# Antibody Fv mutations against a bacterial RNA-binding protein

The site on this bacterial RNA-binding protein mixes aromatic and aliphatic side chains with both kinds of charge and a loop rich in cysteine and glycine. An antibody must cover the nonpolar surface without leaving buried polar groups unpaired.

Target sequence, possibly a single domain: MAQTEHNDVILESTITCPHCGHQQLERMPVNACVHFYDCVGCGQMLRPRPGDCCVFCSYGSVKCPSCQ

Starting Fv: VH: EVQLVESGPALVKPTQTLTLTCSFSGFSLDDEDIILSWIRQPPGKALEWLALIEGYYGSDYITYSSSLKTRLTISKDTSKSQVVLTMTNMDPVDTATYYCARTDVSNPYKSDAFDLWGRGTLVTVSS VL: QPVLTQPPSASGTPGQRVTISCSGSSSNIGRLLVSWYQQVPGTAPKLLIYGNSYRASGVPDRFSGSKSATSASLAISGLQSEDEADYYCAARDLSLGSEAVFGGGTKLTVL

This is the structural model for those sequences.
């Protein structure tokens, strides 16, 4: 569940794997950009799509903190 | 045959810049499934990951150890089959064997592993 | 200081089973894949286990890996003198973005 308070940054994002459809709720780091992410469902390495800064921007329900 | 070979100076003085080269054969770094990392090991101590470089959608993704990122630069020269690591402001605590290591992300579940290592090159930092 | 914690040493006699632990957190071992490396002194590390429990090519089946919660374990059954080496666990850490982290290493002595 994404946090929707008066604070500027939402830290929870649900990644949906483009390969197997597995959904995983993650707490995003505030000071790091996640480029490599292993899908829990199928073990495939996810990487950002071209133009995206992190896996959360590509596959997440909420963009990473630096892109909010 | 697939291999990695590290090269660089055996001795560096404090404050100097270290340049290390990883020469590789049997694969290409334009392959989006290949990642090269630099990993070091001070004598008698643990392994420490330093940096990586990959090809991804025709661009190079690069990242560095957060504790050392202001001192590190990694680059590749695909035409020479080489990856170069530069580390500035060397100090005696940076004395270590420096390894080049490969990750092949084409195999599910193996994508975080270093499946091929060079033999390493010892760099001593001493005045 | 390493993000992943291993006992600094372990020992056993030939034929015994030895277990080496690797303790991490929810941002690394608890979420991401673990690999294990054997390093014979004076040589480069060699991949033993990837993806928590898969053996690398050429690794004897007496080596096994497992993970539970935020801890990983390497087990060596039928211990042999050539197993005397340093062993390292590794994982990526989501809180560090894309960085790999290693355990502090365990020196295995075969008595």
């Amino acid at each position: 569940m994404a946090q929707t308070e008066h604070n500027d940054v939402i830290l929870e994002s649900t990644i949906t794997c483009p390969h197997c459809g597995h959904q995983q709720l993650e707490r995003m780091p505030v000071n790091a950009c996640v480029h490599f992410y292993d899908c829990v469902g199928c073990g495939q390495m996810l990487r950002p799509r071209p133009g995206d800064c992190c896996v959360f921007c590509s596959y997440g329900s909420v963009k990473c903190p630096s892109c909010q | 045959e697939v291999q990695l070979v590290e090269s660089g100076p055996a001795l560096v003085k404090p404050t100097q810049t270290l340049t290390l080269t990883c020469s590789f054969s049997g694969f290409s770094l334009d392959d989006e499934d290949i990642i090269l990392s630099w990993i070091r090991q001070p004598p008698g101590k643990a392994l420490e990951w330093l940096a990586l470089i990959e090809g991804y959608y025709g661009s190079d993704y690069i990242t560095y150890s957060s504790s050392l990122k202001t001192r590190l630069t990694i680059s590749k020269d695909t035409s020479k089959s080489q990856v170069v690591l530069t580390m500035t402001n060397m100090d005696p605590v940076d004395t270590a064997t420096y390894y080049c290591a490969r990750t092949d992300v084409s195999n599910p579940y193996k994508s975080d592993a270093f499946d091929l290592w060079g033999r390493g090159t010892l760099v001593t930092v001493s005045s | 200081q390493p993000v992943l914690t291993q006992p600094p040493s372990a020992s056993g006699t030939p034929g015994q089973r030895v277990t080496i632990s690797c303790s991490g957190s929810s941002s690394n071992i608890g979420r991401l894949l673990v690999s294990w490396y054997q390093q014979v002194p004076g040589t480069a590390p060699k991949l033993l286990i990837y993806g928590n429990s898969y053996r690398a090519s050429g690794v004897p089946d007496r080596f096994s890996g497992s993970k539970s919660a935020t801890s990983a374990s390497l087990a060596i059954s039928g211990l042999q003198s050539e197993d005397e080496a340093d062993y390292y666990c590794a994982a990526r850490d989501l809180s560090l973005g894309s960085e790999a982290v290693f355990g502090g290493g365990t020196k295995l002595t075969v008595l």

Every structure and outcome here was computed, with nothing measured experimentally. Numbering is sequential along each chain. Antibody residues are marked heavy or light, and unmarked residues belong to the target. Each variant was built on and compared with the reference, the best design up to that point.

## Heavy L52I, light R31F and L32F

Heavy L52 lay against F36 and light L32 against D38, while light R31 formed a salt bridge with E26 and hydrogen bonds to Y37 and the D38 backbone. With these mutations, binding was expected to weaken greatly. No reliable pose emerged, so contacts could not explain the loss, and the starting design remained the reference.

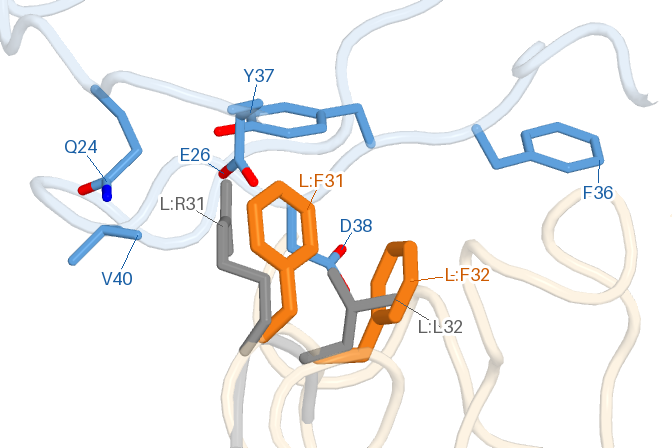
Light R31F and L32F overlaid on the earlier pose near E26, Y37 and D38, with old side chains gray, new ones orange and target residues blue. Here and below, any dashes link polar atoms that lie close in one sampled model; the discussion ignores those that don't recur across predictions.

## Heavy G55P and S111G, light L32S

Heavy G55 had no steady contact, heavy S111 hydrogen-bonded to D38 and touched M45, and light L32 rested on D38. The variant was predicted to enhance affinity and became the reference. Both shortened residues now only grazed the target, and the proline stayed clear of it. However, heavy P108 gained a backbone hydrogen bond with M45 and heavy V105 reached R47, suggesting that CDR-H3 had settled differently.

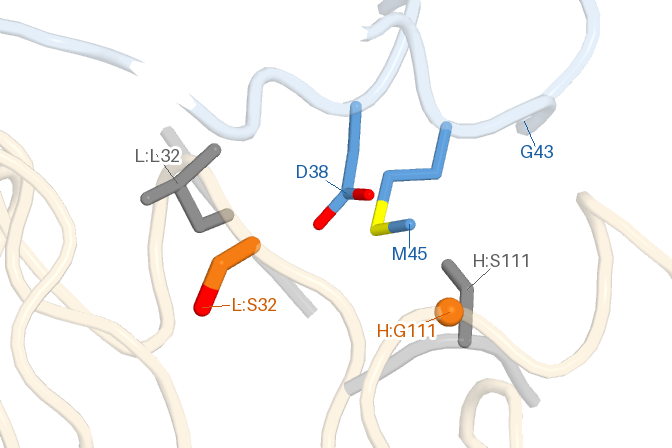
Heavy S111G and light L32S with D38, G43 and M45.

## Heavy Y109W and D112N

Heavy Y109 touched G43 and hydrogen-bonded to Q44, while heavy D112 skimmed M45. With both replaced, the Fv ranked above the reference as a predicted binder, and the mutations were kept. The tryptophan covered V40 through G43 and made a backbone hydrogen bond with G43. Its broad ring probably suited this loop of small residues, while the asparagine may have eased repulsion near D38.

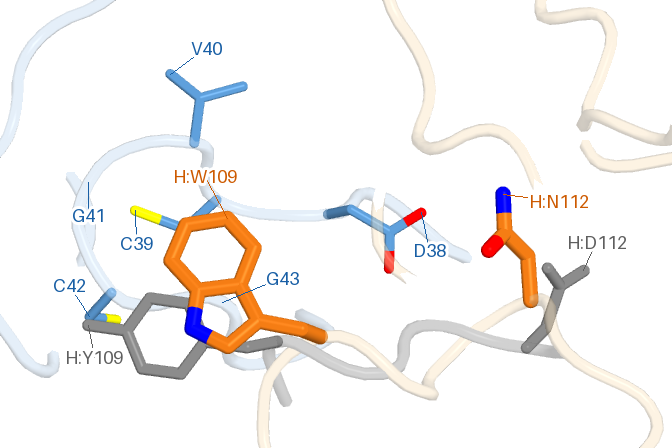
Heavy Y109W and D112N with D38 through G43, the old binder overlaid on the new pose.

## Heavy Y56W, light G97R and S98A

Heavy Y56 contacted H35, R47 and P48, hydrogen-bonding to the P48 backbone. Light G97 brushed A32 through V34, and light S98 bonded to the backbone of H35 and F36. Modelled binding weakened sharply, and the variant was dropped. The tryptophan kept the packing and the arginine met A32, but the hydrogen bonds from heavy 56 and light 98 vanished, plausibly because both hydroxyls were gone.

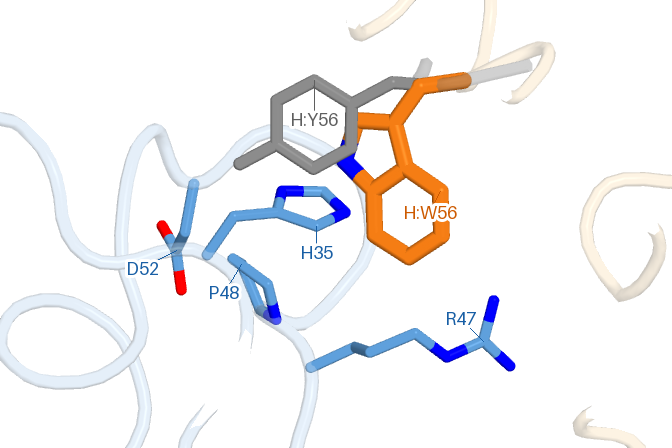
Heavy Y56W with H35, R47 and P48, the old binder overlaid on the new pose.

## Heavy Y57W and Y61L

Heavy Y57 lay on R49 and P50, and heavy Y61 on H35 and F36. The pair of mutations was predicted to reduce affinity and was not kept. The tryptophan retained only P50 and the leucine only H35, so the tyrosines probably spanned these surfaces better.

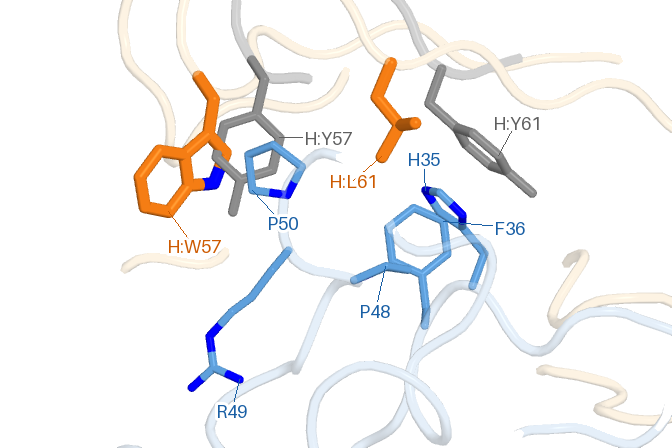
Heavy Y57W and Y61L with H35, F36, R49 and P50.

## Light R31G, L94F and S95K

Light R31 paired with E26 and contacted R27, light L94 touched V34 and Y37, and light S95 grazed P29 and A32. The variant's predicted binding ranked alongside that of the reference, which stayed in place. The glycine lost contact, the phenylalanine kept only V34, and the lysine remained peripheral. The E26 salt bridge seemed dispensable, although the other changes could have compensated.

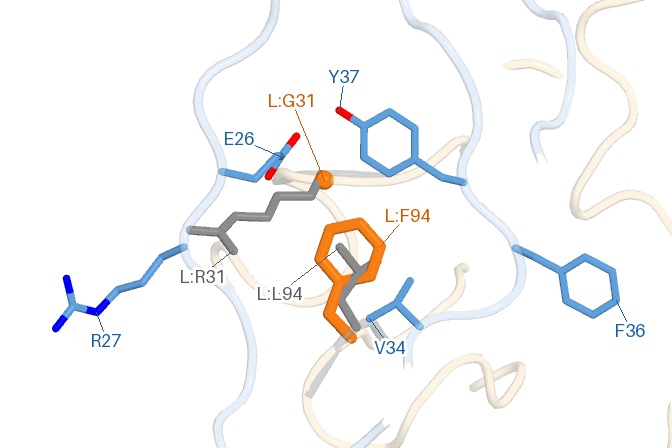
Light L94F and R31G with E26, R27, V34 and Y37.

## Heavy W109D

Heavy W109 covered V40 through G43 and bonded to the G43 backbone. With aspartate there, binding was expected to weaken greatly, so tryptophan stayed. The aspartate made no steady contact, probably because a short, charged side chain favors water and cannot replace the ring's surface.

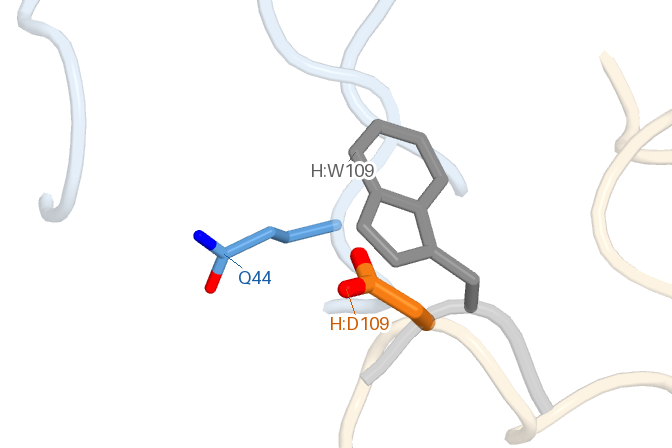
Heavy W109D with Q44, the old binder overlaid on the new pose.

## Heavy G111S, light S95Y and G97P

All three original residues made only glancing contacts: heavy G111 with D38 and M45, light S95 with P29 and A32, and light G97 with A32 through V34. The mutations were predicted to reduce affinity and were discarded. The serine met M45, the tyrosine P29 and the R27 backbone, and the proline A32 and V34. Yet heavy W109 lost V40 and heavy P108 lost G43, so the added contacts may have cost CDR-H3 its fit.

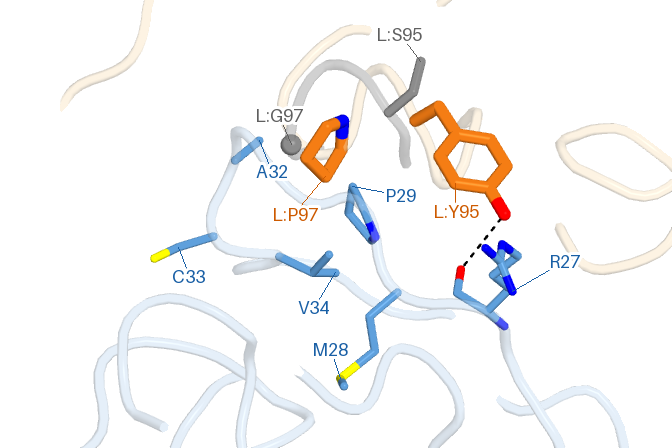
Light S95Y and G97P with R27, P29, A32 and V34.

## Heavy W109G and G111P

Heavy W109 lay across V40 through G43, and heavy G111 skimmed D38 and M45. The variant ranked far below the reference in predicted binding and was dropped. The proline contacted M45, but the glycine held nothing steadily. New hydrogen bonds to D38 elsewhere apparently could not make up for the missing ring.

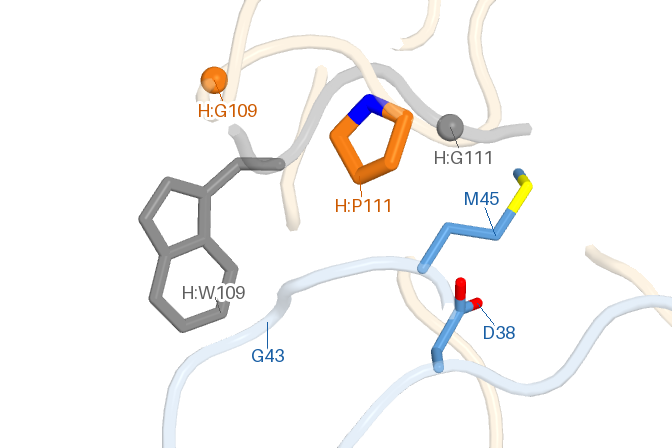
Heavy W109G and G111P with D38, G43 and M45, the old binder overlaid on the new pose.

## Heavy Y56R and P108S, light L33P

Heavy Y56 rested on H35, R47 and P48, heavy P108 on G43, and light L33 on D38. Computed binding weakened, leaving the reference unchanged. The serine bonded to Q44 and the M45 backbone, and the new proline added G43. The arginine kept the P48 hydrogen bond but brought positive charge near R47, which may have hurt, as may heavy W109 losing V40 and G41.

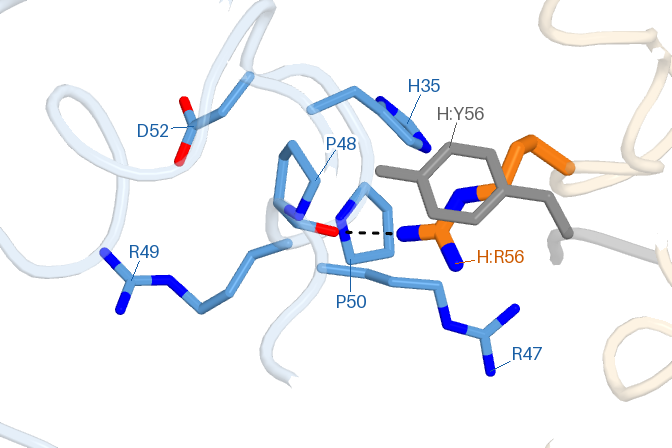
Heavy Y56R with H35, R47 and P48.

## Light R31S

Light R31 formed a salt bridge with E26 and a hydrogen bond to the R27 backbone. Serine was predicted to enhance affinity, and this variant became the reference. The serine hydrogen-bonded to E26, while light L94 gained contact with E26 and heavy I35 with M45. A short polar residue probably allowed a closer fit while still giving the carboxylate a partner, which glycine could not.

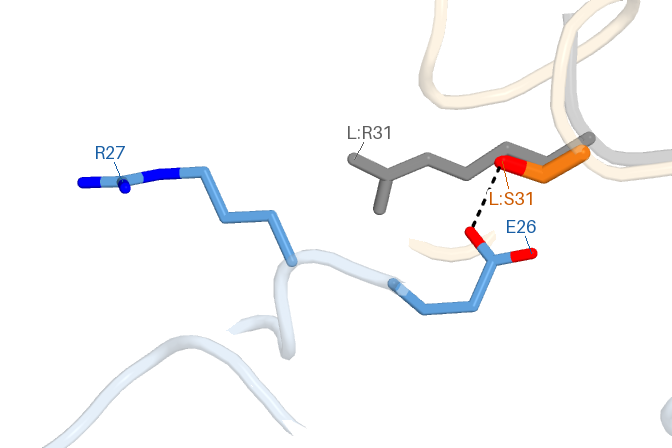
Light R31S with E26 and R27.

## Heavy K110L, light L94I and S98D

Heavy K110 had no steady contact, light L94 touched E26, V34 and Y37, and light S98 lay against F36 and bonded to its backbone. The variant ranked below the reference as a predicted binder and was set aside. The isoleucine added F56, the aspartate added V34 and H35, and the new leucine found no partner. Light R92 lost its salt bridge with D38, a possible cause of the decline.

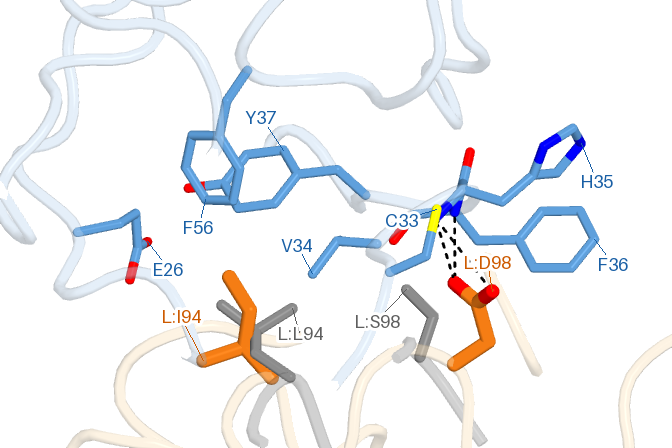
Light L94I and S98D with E26, V34, H35, F36 and F56.

## Heavy Y61S, light S98W

Heavy Y61 contacted H35 and F36, and light S98 also held F36. With both mutated, binding was expected to weaken, and neither change was kept. The tryptophan retained the F36 backbone bond and added V34, Y37 and D38, but the serine merely brushed H35. Heavy E54 also lost its H35 hydrogen bond, as it had alongside heavy Y61L, suggesting that the tyrosine supported this patch.

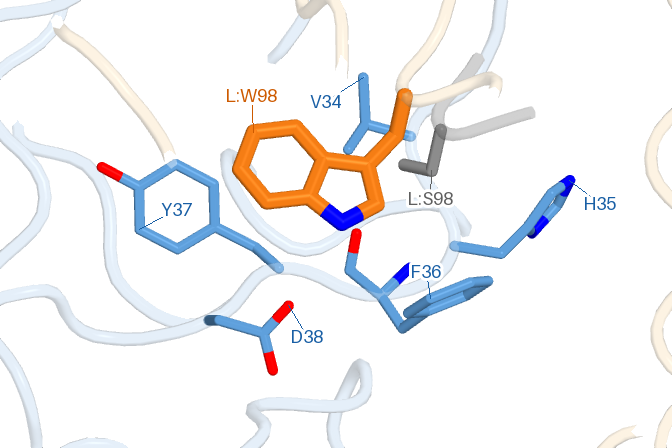
Light S98W with V34 through D38.

## Heavy Y56E, V105F and G111H

Heavy Y56 spanned H35, R47 and P48, heavy V105 touched M45, and heavy G111 grazed D38 and M45. The combination was predicted to reduce affinity and was rejected. The glutamate bonded to H35 and paired with R47, the phenylalanine added R47, and the histidine bonded to D38 and the G43 backbone. These gains may not have repaid the loss of the tyrosine's packing and of hydrogen bonds from heavy E32 and heavy E54.

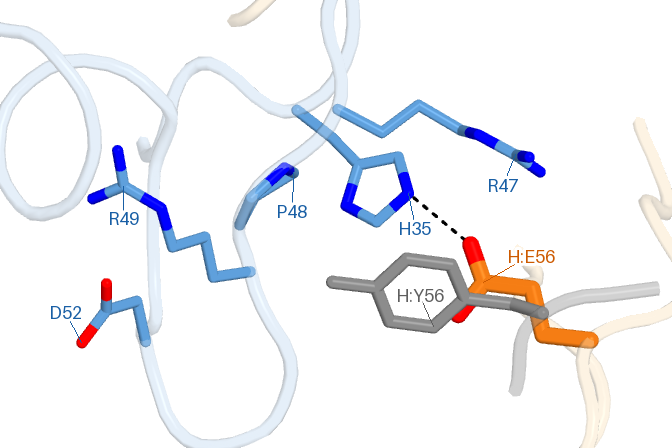
Heavy Y56E with H35, R47 and P48.

## Light L94I

Light L94 lay against E26, V34 and Y37. With isoleucine alone, predicted binding ranked level with the reference, and leucine was retained. The isomer kept E26 and V34 but lost Y37, suggesting some tolerance for side-chain shape.

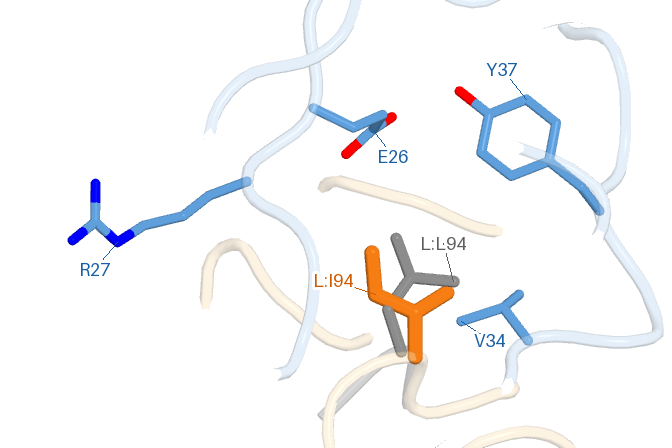
Light L94I with E26, V34 and Y37.

## Light S98D

Light S98 touched F36 and bonded to its backbone. With aspartate, binding was expected to remain about the same, so serine stayed. The aspartate bonded to the backbone of both H35 and F36, a gain perhaps offset by the cost of desolvating its charge. Since light L94I and S98D were each neutral alone, their earlier loss likely came from heavy K110L or from the combination.

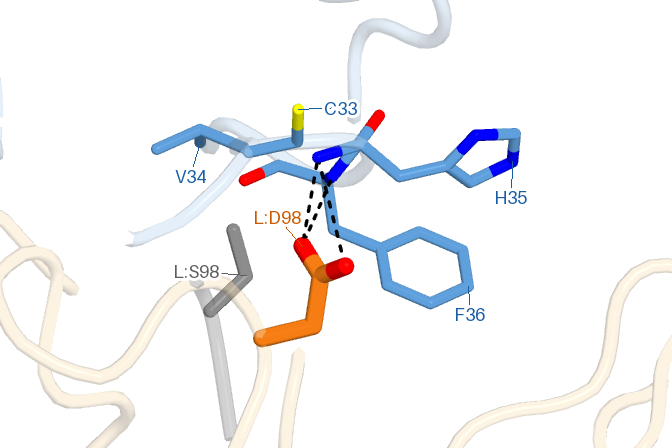
Light S98D with V34, H35 and F36.

## The final design and what the target wants

The best design carried heavy G55P, Y109W, S111G and D112N with light R31S and L32S. It ranked far above the start in predicted binding, with a confidently modelled interface.

Final Fv: VH: EVQLVESGPALVKPTQTLTLTCSFSGFSLDDEDIILSWIRQPPGKALEWLALIEPYYGSDYITYSSSLKTRLTISKDTSKSQVVLTMTNMDPVDTATYYCARTDVSNPWKGNAFDLWGRGTLVTVSS VL: QPVLTQPPSASGTPGQRVTISCSGSSSNIGSSLVSWYQQVPGTAPKLLIYGNSYRASGVPDRFSGSKSATSASLAISGLQSEDEADYYCAARDLSLGSEAVFGGGTKLTVL

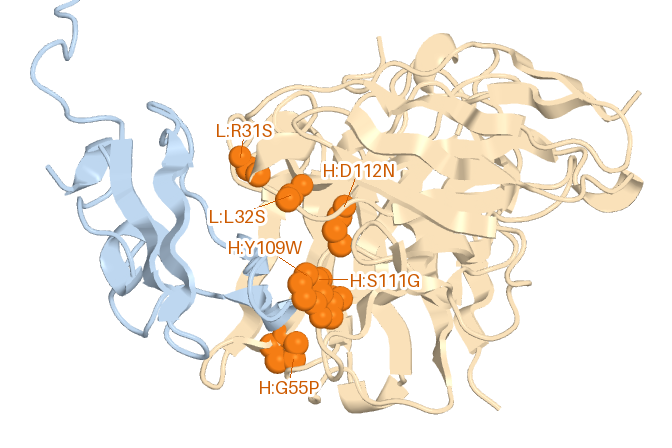
The final complex, with the target pale blue, the binder pale orange and side chains changed from the start as orange spheres.

The predictions favor a broad aromatic at heavy 109 over V40 through G43, and a small polar residue at light 31 beside E26. From combined mutations only, they also favor glycine at heavy 111 and tyrosines at heavy 56, 57 and 61 around H35, F36 and R47 through P50. Light 94 accepts leucine or isoleucine against V34, and light 98 accepts serine or aspartate bonding to the F36 backbone. Heavy I35 and L52 provide nonpolar cover for F36, while heavy E54 pairs with R47 and light R92 with D38, though none was tested alone.

The predictions argue against a tiny or acidic residue at heavy 109 and, less certainly, against paired aromatics at light 31 and 32 or a charge at heavy 56. Extra contacts that displaced existing ones often came with lower predicted affinity.